Engineer: A serine flanked by phenylalanine and glutamine marks this site, on a serine hydrolase domain-containing protein from Pentapetalae.

The target sequence is: MENQLQNKPRILCLHGFRTRAEILKKLVGKWPETVLGNLDLVFLDAPFPAQGKSDVEGLFDPPYYEWFQSNQDFTEYINFEECLAYIEDYMLKHGPFHGLLGFSQGAILAAALPGMQAQGVALTKFQDLMRRPRKPCSNSSRRFGVSLQEE

The starting design, a 69-residue minibinder, is: SEEKKRRLRELNRRMRELEREWNRVSLEYLQALEDGDNEKPFEEYLEKMSALAEEFIELFREYMEIRRQ

Structure prediction before any mutation:
């Protein structure tokens, strides 16, 4: 019988377009303690400086970072696969993670990572954060999908 | 091809709108905290954020599907 000691799930948090990890941490830090006390949250900055204005300008100070954006003709996303690889590499080096929590572009990246939907990628549905798991999350290292790395 | 490009522009515009709405909902939550009631505002915040995430992901999936055609 598995021991039901509840460890805090370790969740990698991905900020939105043209914001940064520190801003997301400040916003999430205002969540109820009953939620925050049950989570181990890690915040990651996107790898590219913002290439234009941020919607949070005037509310939060720069710098701002971005994950990806469409080109001018809307025929491709610039840096999308690079961001997936960046996140996968981070999770391999600093894991294990039990799930991802994404805001705006971060939600898209969380949903696109292979294997995450089976065990915890549904944390893009924030209501799942309120549910108590009956068992600790299983290892998550095998879910950072080899298939995305075939590029 | 021109119809595809118009749809991709529309989807991109909608996703940009959702990003702005995401920021607005986050600010609404911060305002509700100033009023001193954390539990009910947080449940409403989670519901709104979850709905935004689902819509954003579905728009992105359609965008990627059309782009690959």
């Amino acid at each position: 019988m598995e021991n039901q000691l509840q460890n805090k799930p370790r969740i990698l948090c991905l900020h939105g377009f043209r914001t940064r990890a520190e801003i997301l941490k400040k916003l999430v830090g205002k969540w109820p303690e009953t939620v925050l006390g049950n989570l181990d949250l890690v915040f990651l900055d996107a790898p590219f400086p913002a290439q234009g204005k941020s919607d949070v300008e005037g509310l939060f100070d720069p710098p701002y970072y971005e994950w990806f954006q469409s080109n001018q003709d809307f025929t491709e996303y610039i840096n999308f696969e690079e961001c997936l690889a960046y996140i996968e590499d981070y999770m391999l080096k600093h894991g294990p993670f039990h799930g991802l929590l994404g805001f705006s572009q971060g939600a898209i990246l969380a949903a696109a990572l292979p294997g995450m939907q089976a065990q915890g990628v549904a944390l893009t549905k924030f209501q799942d954060l309120m549910r108590r798991p009956r068992k600790p999350c299983s290892n998550s290292s095998r879910r950072f999908g080899v298939s995305l790395q075939e590029e | 091809s021109e119809e595809k490009k118009r749809r991709l522009r529309e989807l991109n515009r909608r996703m940009r709108e959702l990003e702005r709405e995401w920021n607005r909902v986050s600010l609404e939550y911060l305002q509700a905290l100033e009023d001193g009631d954390n539990e009910k505002p947080f449940e409403e915040y989670l519901e709104k954020m979850s709905a935004l995430a689902e819509e954003f992901i579905e728009l992105f999936r359609e965008y990627m599907e059309i782009r690959r055609q």

How does the binder sit against that serine?

Analyst: Its two helices lie across the site, with W22 from the first and F56 from the second meeting the serine, target S104. Toward one end the binder rests on the target's K30 and W31, and toward the other on the target loop from F74 to Y77. All the structures and binding outcomes here are computed predictions, and none is a measurement.

Engineer: What happens with L33Y+F60Y+R67H, which changes both helices?

Analyst: It is predicted to weaken binding. In the starting design, L33 touches target K30, R67 touches target E76, and binder F60 nestles among target F68, Y77, F80 and I108. A hydroxyl might be unwelcome in that nonpolar cluster, but the mutant cannot be placed reliably, and no replacement can be singled out. The starting design remains the parent sequence, the best so far, on which each mutant is built.

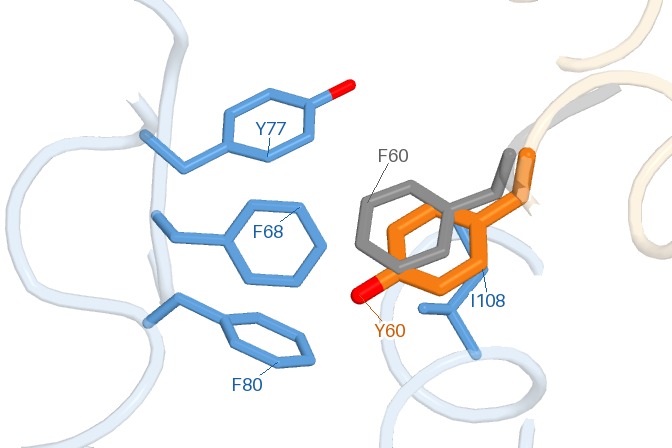
F60Y overlaid on the earlier pose near target F68, Y77, F80 and I108, with the old side chain gray, the new one orange and target residues blue. The close-ups each come from a single predicted structure, whose polar contacts are dashed; the text follows the consensus of the predictions, so the two can differ.

Engineer: And R67K, near the end of helix 2?

Analyst: Predicted binding is about the same. Arginine rests against target E76, whereas lysine forms a salt bridge with it, and binder Y63 gains a hydrogen bond to the backbone of target Y77. These additions bring no clear advantage, so arginine stays.

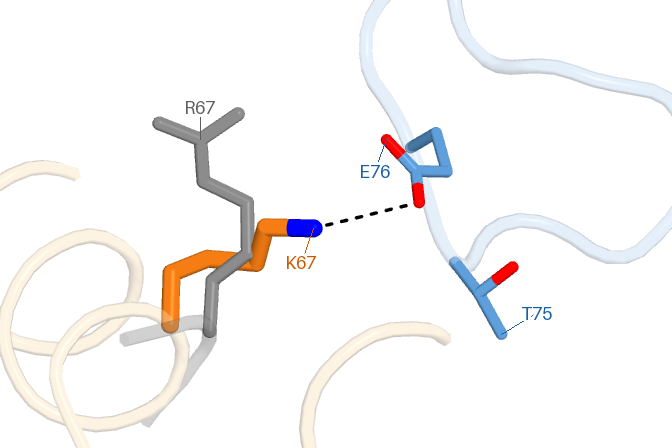
R67K beside target T75 and E76, with the old binder overlaid on the new pose.

Engineer: What about reversing that charge with R67E?

Analyst: The modelled interface is no better or worse. Glutamate still lies against target E76 despite their like charges, while binder Y29 loses contact with target K30. Charge at position 67 seems to matter little here.

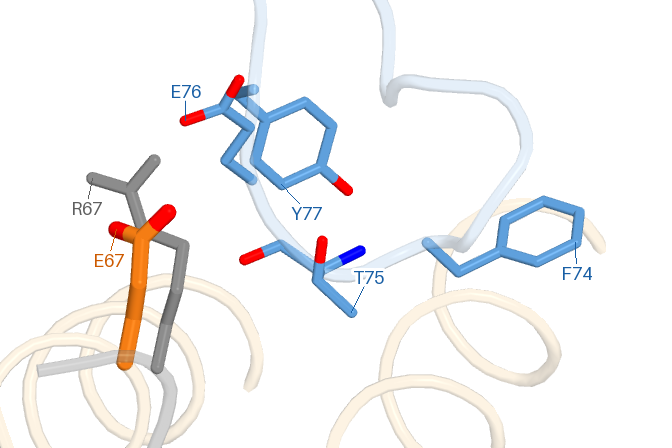
R67E with target F74, T75, E76 and Y77.

Engineer: How does E19F, in helix 1, fare?

Analyst: Predicted binding is far weaker. The glutamate only grazes target F17, S104 and Q105, and the mutant has no dependable pose. A large, rigid ring may not fit this partly polar spot, though that is an inference. Light contact need not mean spare room.

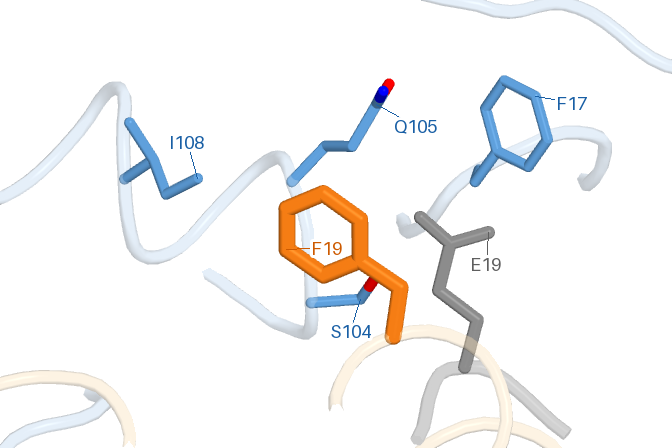
E19F near target F17, S104, Q105 and I108.

Engineer: What does L46Q do in helix 2?

Analyst: This mutant is expected to be a weaker binder. Leucine lies against target F126 and Q127, while glutamine's contacts are unknown because the binder's placement is uncertain. The contacts therefore leave the cause unsettled.

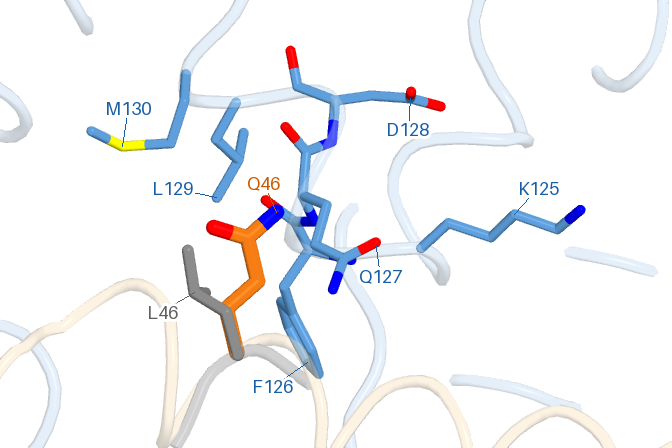
L46Q overlaid on the earlier pose, along target K125 to M130.

Engineer: And Y63F, farther along that helix?

Analyst: The modelled interface improves, and this becomes the parent sequence. Tyrosine hydrogen-bonds to the backbone of target F74 and touches Y77, whereas phenylalanine lies along target T75, E76 and Y77. Binder R67 gains a hydrogen bond to the target's T75 backbone and a salt bridge with E76, although binder Y29 lets go of target K30. Removing the hydroxyl may let the ring settle more comfortably against the loop.

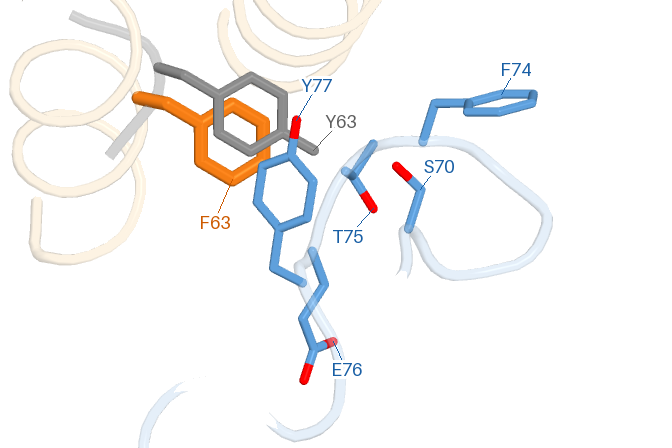
Y63F with target S70 and F74 to Y77.

Engineer: What comes of R61Q, also in helix 2?

Analyst: Predicted binding hardly changes. Arginine only brushes target A118 and Q119, and glutamine finds no lasting partner, which suggests a peripheral position. The replacement is not kept.

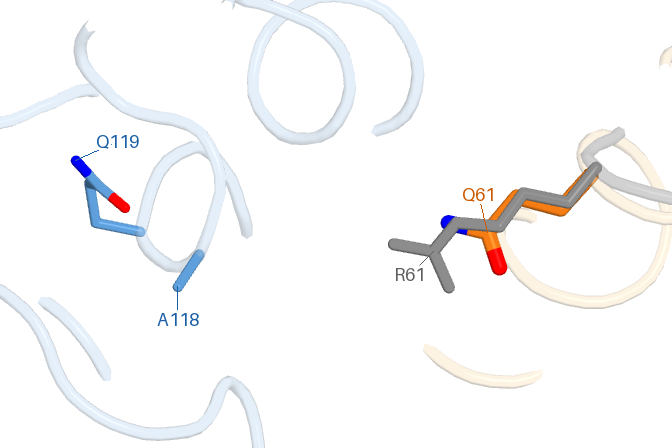
R61Q near target A118 and Q119.

Engineer: Back at position 46, what about L46I?

Analyst: It is expected to bind about as well as the parent sequence. There, leucine touches target L123 and Q127, while isoleucine touches target W31 and L123. That looks like an even exchange of packing.

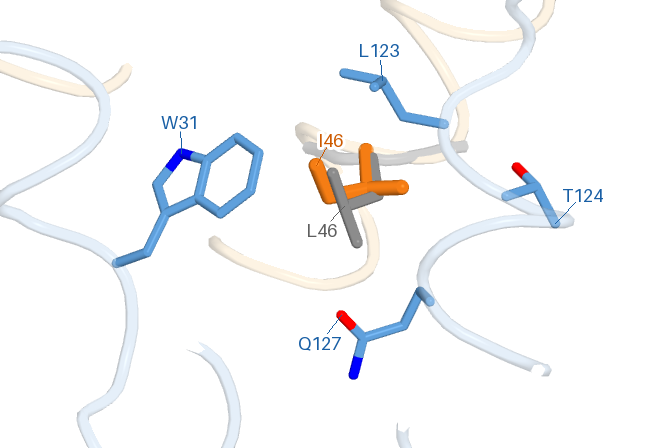
L46I among target W31, L123, T124 and Q127.

Engineer: And an aromatic side chain, with L46Y?

Analyst: Again predicted binding is level. Tyrosine trades leucine's contacts for packing against target F126 and a hydrogen bond to its backbone. The position apparently accommodates several shapes, and leucine remains.

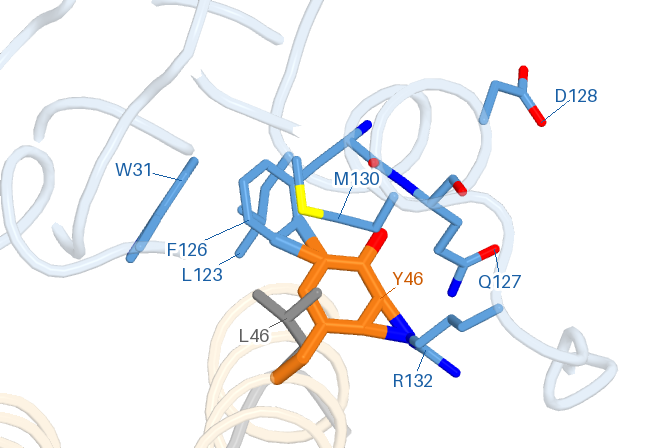
L46Y with target residues including W31, L123, F126 and Q127.

Engineer: What happens with F56Q, in the middle of helix 2?

Analyst: It is predicted to strengthen binding and joins the parent sequence. Glutamine keeps phenylalanine's contacts with target S104 and I108 and adds a hydrogen bond to S104. A slimmer side chain may suit the space beside the serine hydroxyl, though this mutant cannot separate the new bond from the loss of bulk.

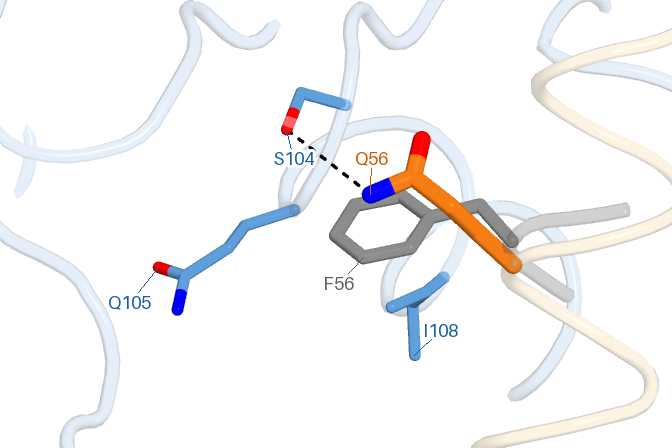
F56Q beside target S104, Q105 and I108.

Engineer: How about W22Y, in helix 1?

Analyst: The modelled interface holds steady. Tyrosine covers target F103 and S104 as tryptophan does, although binder R16 loses contact with target F74. The smaller ring seems sufficient, but it is not adopted.

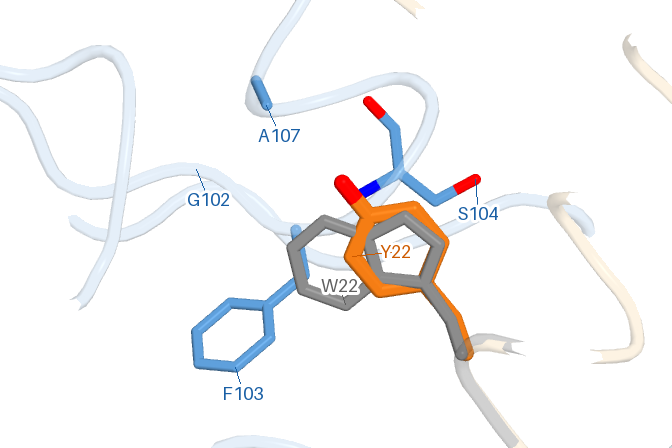
W22Y with target G102, F103, S104 and A107.

Engineer: What about L27F+L46E+Q56G, across both helices?

Analyst: Predicted binding is much the same, so the parent sequence stands. In helix 1, phenylalanine keeps leucine's contact with target L59 and adds V56. Glutamate gives up the contacts with target L123 and Q127, and glycine loses target S104 and scarcely reaches I108. Gains could be masking losses, but in this combination neither a nonpolar residue at 46 nor a hydrogen bond from 56 appears essential.

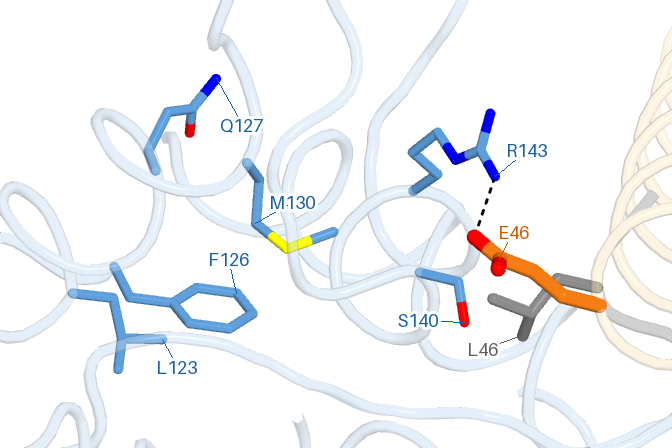
L46E with target residues including L123, F126, Q127 and R143.

Engineer: And E54Q, in helix 2?

Analyst: No real change in binding is predicted. Glutamate skims target R143, and glutamine has no consistent contact. Elsewhere, binder R9 gains a salt bridge with target D73 while binder L46 leaves target L123. The glutamate is retained.

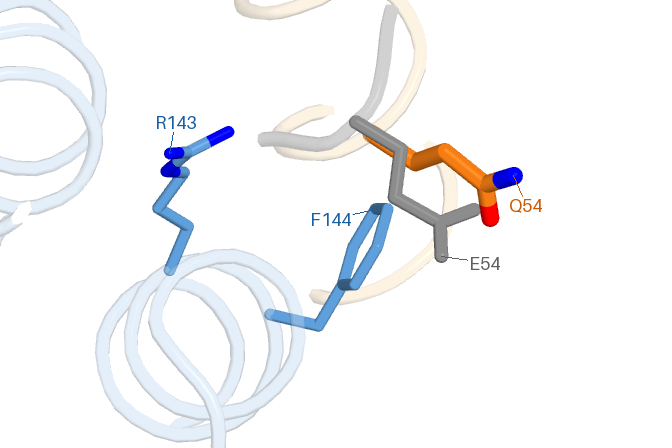
E54Q near target R143 and F144.

Engineer: What if position 22 loses its ring, with W22Q?

Analyst: The mutant is expected to be a comparable binder. Glutamine gives up target F103 but stays against S104 and hydrogen-bonds to its backbone. The hydrogen bonds from binder N12 to target S70 and from binder Q56 to target S104 disappear. An aromatic ring seems optional here, although tryptophan stays in the parent sequence.

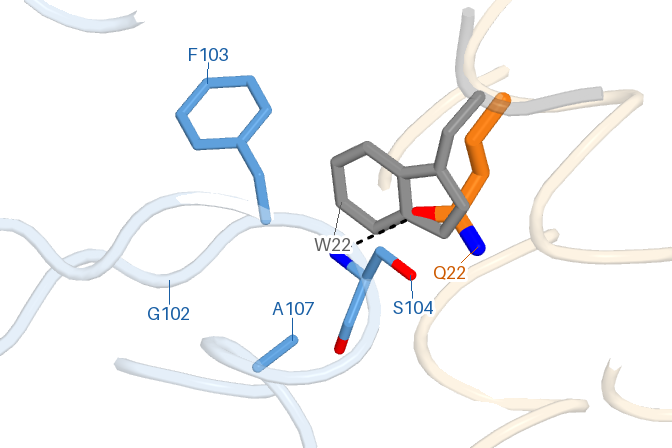
W22Q beside target G102, F103, S104 and A107.

Engineer: How does F42P, near the start of helix 2, turn out?

Analyst: The modelled interface deteriorates. Phenylalanine fits against target W31, P32 and V35, and proline holds none of them. The binder shifts: its L30 gains target F60, but its Y45, M49 and Q56 lose their packing against target W31, F103 and S104, respectively. The ring probably anchors this end, though proline's backbone constraints may also contribute.

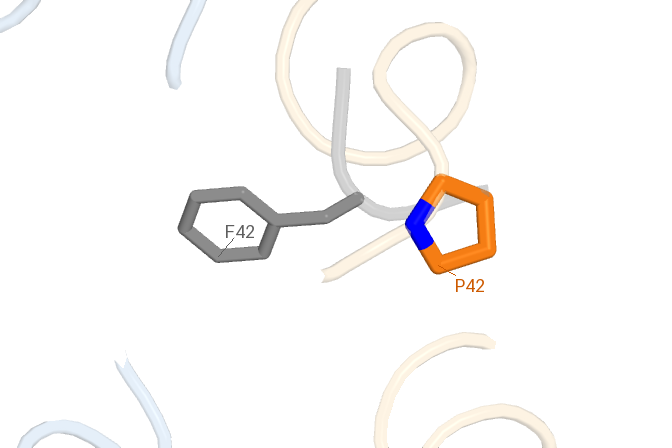
F42P with the old binder overlaid on the new pose and no target residue near enough to draw.

Engineer: What about N12G+R13L+P41A?

Analyst: Predicted binding is stronger, and all three enter the parent sequence. In helix 1, asparagine hydrogen-bonds to target S70 and Y77 and touches F74, while glycine makes only glancing contact. Leucine at 13 meets target F74, where arginine has no steady partner. Position 41, in helix 2, has no lasting contact either way.

The pose moves, bringing binder F63 onto target F74, while binder K5 and L8 leave target T75 and binder R16 leaves F74. Nonpolar packing around that ring may outweigh the lost bonds, but no replacement is tested alone.

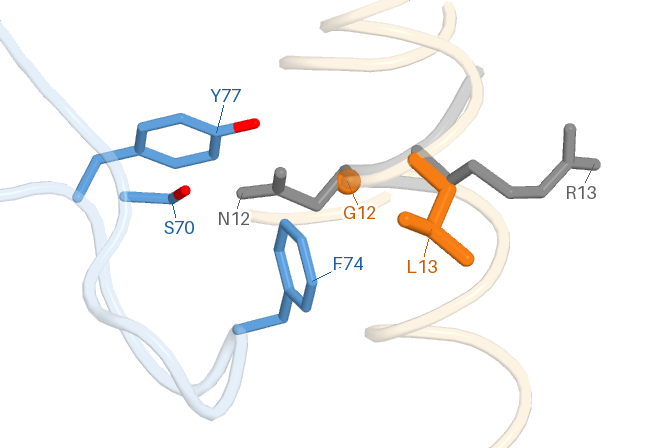
N12G+R13L with target S70, F74 and Y77.

Engineer: And Y29W+L30W+E54S?

Analyst: Together they are predicted to weaken binding. In helix 1, tryptophan at 29 keeps target K30 and adds W31, but lacks tyrosine's hydrogen bond to the K30 backbone. Tryptophan at 30 keeps target L27 and K30, adds target F60, and gains hydrogen bonds involving K26 and K30. Position 54 stays out of contact.

The binder shifts, gaining contacts with target F74, D55 and V56, while its M15 leaves target I108 and its F42 leaves target V35. The bulky rings may disturb the overall fit, but the contacts alone don't explain the decline.

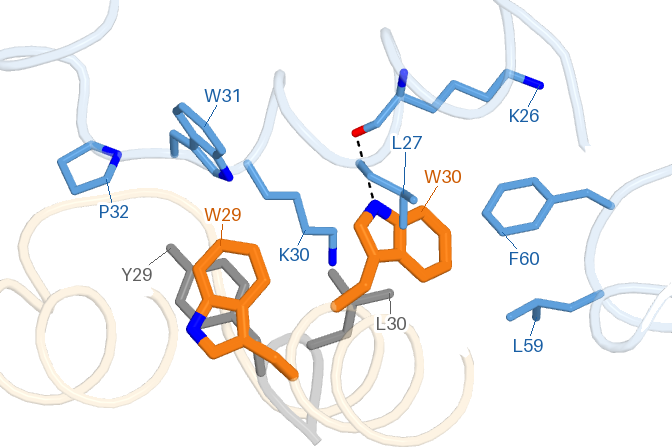
Y29W+L30W with target residues including K26, L27, K30, W31 and F60.

Engineer: What does K5R+E19D+R20H+S50T do?

Analyst: This mutant is expected to be a stronger binder and becomes the parent sequence. In helix 1, arginine at 5 forms a salt bridge with target D73, where lysine has no stable contact. Aspartate at 19 keeps target F17 and adds a hydrogen bond to S104. Histidine at 20 keeps target D55, hydrogen-bonds to it and also meets F17. In helix 2, position 50 trades a hydrogen bond to target Q127 for packing against R143.

Binder L8, R16 and W22 gain packing too, while M15 and Y29 lose some and Q56 loses its bond to target S104. Better-matched polar groups may explain the gain, but the credit belongs to the set.

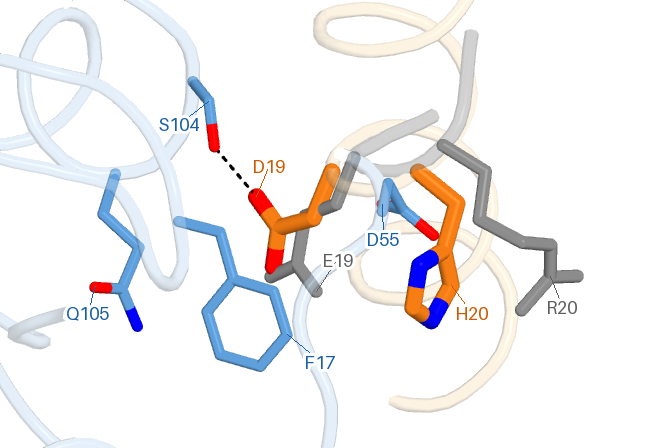
E19D+R20H beside target F17, D55, S104 and Q105.

Engineer: How about R16M+L33V+I57A?

Analyst: Predicted binding is weaker. In helix 1, methionine keeps arginine's contacts with target F17 and F74 and removes a like charge near target R18, but loses the hydrogen bond to S70. Valine, like leucine, touches target K30. In helix 2, alanine loses isoleucine's contact with target A111. Binder Y29 and Y45 gain packing, while R67 loses its salt bridge to target E76. Any of the losses could contribute.

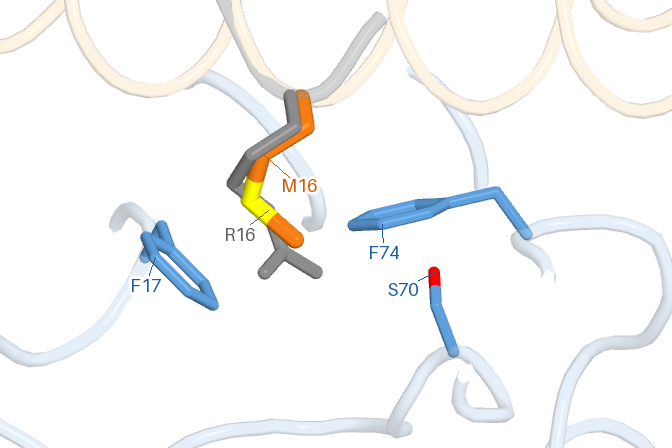
R16M with target F17, S70 and F74.

Engineer: Which design is best overall?

Analyst: The one carrying K5R+N12G+R13L+E19D+R20H+P41A+S50T+F56Q+Y63F. Its predicted binding is far stronger than the starting design's, and its interface is modelled with confidence.

Its sequence is: SEEKRRRLRELGLRMRELDHEWNRVSLEYLQALEDGDNEKAFEEYLEKMTALAEEQIELFREFMEIRRQ

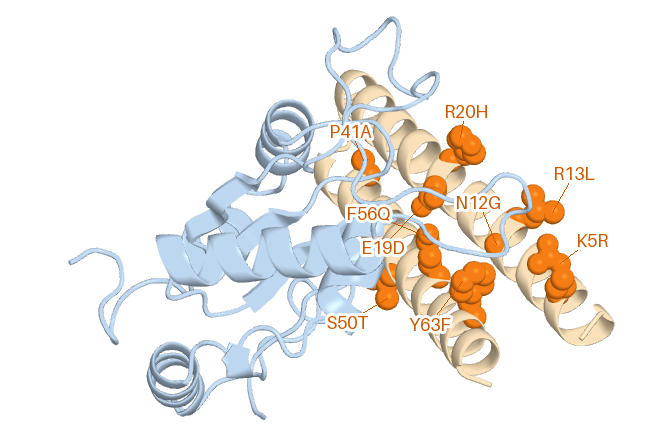
The whole final complex, with the target pale blue, the binder pale orange and side chains that differ from the start as orange spheres.

Engineer: So what does this target want from a binder?

Analyst: The predictions favor nonpolar anchors at both ends: binder F42 against target W31, P32 and V35, binder F60 against target Y77, F80 and I108, and binder L13 and F63 along the target's F74 to Y77 loop. Between them they favor modestly sized polar side chains, with binder D19 and Q56 beside target S104 and binder H20 at target D55. Binder R5 and R9 pair with target D73. Of the gains, only Y63F and F56Q are isolated.

Binder positions 22, 54, 61 and 67 tolerate some change, as does 46, apart from glutamine. The predictions argue against phenylalanine at 19 above all, and against proline at 42. Less certainly, since the replacements come in groups, they discourage tyrosine at 60, paired tryptophans at 29 and 30, and giving up R16 and I57.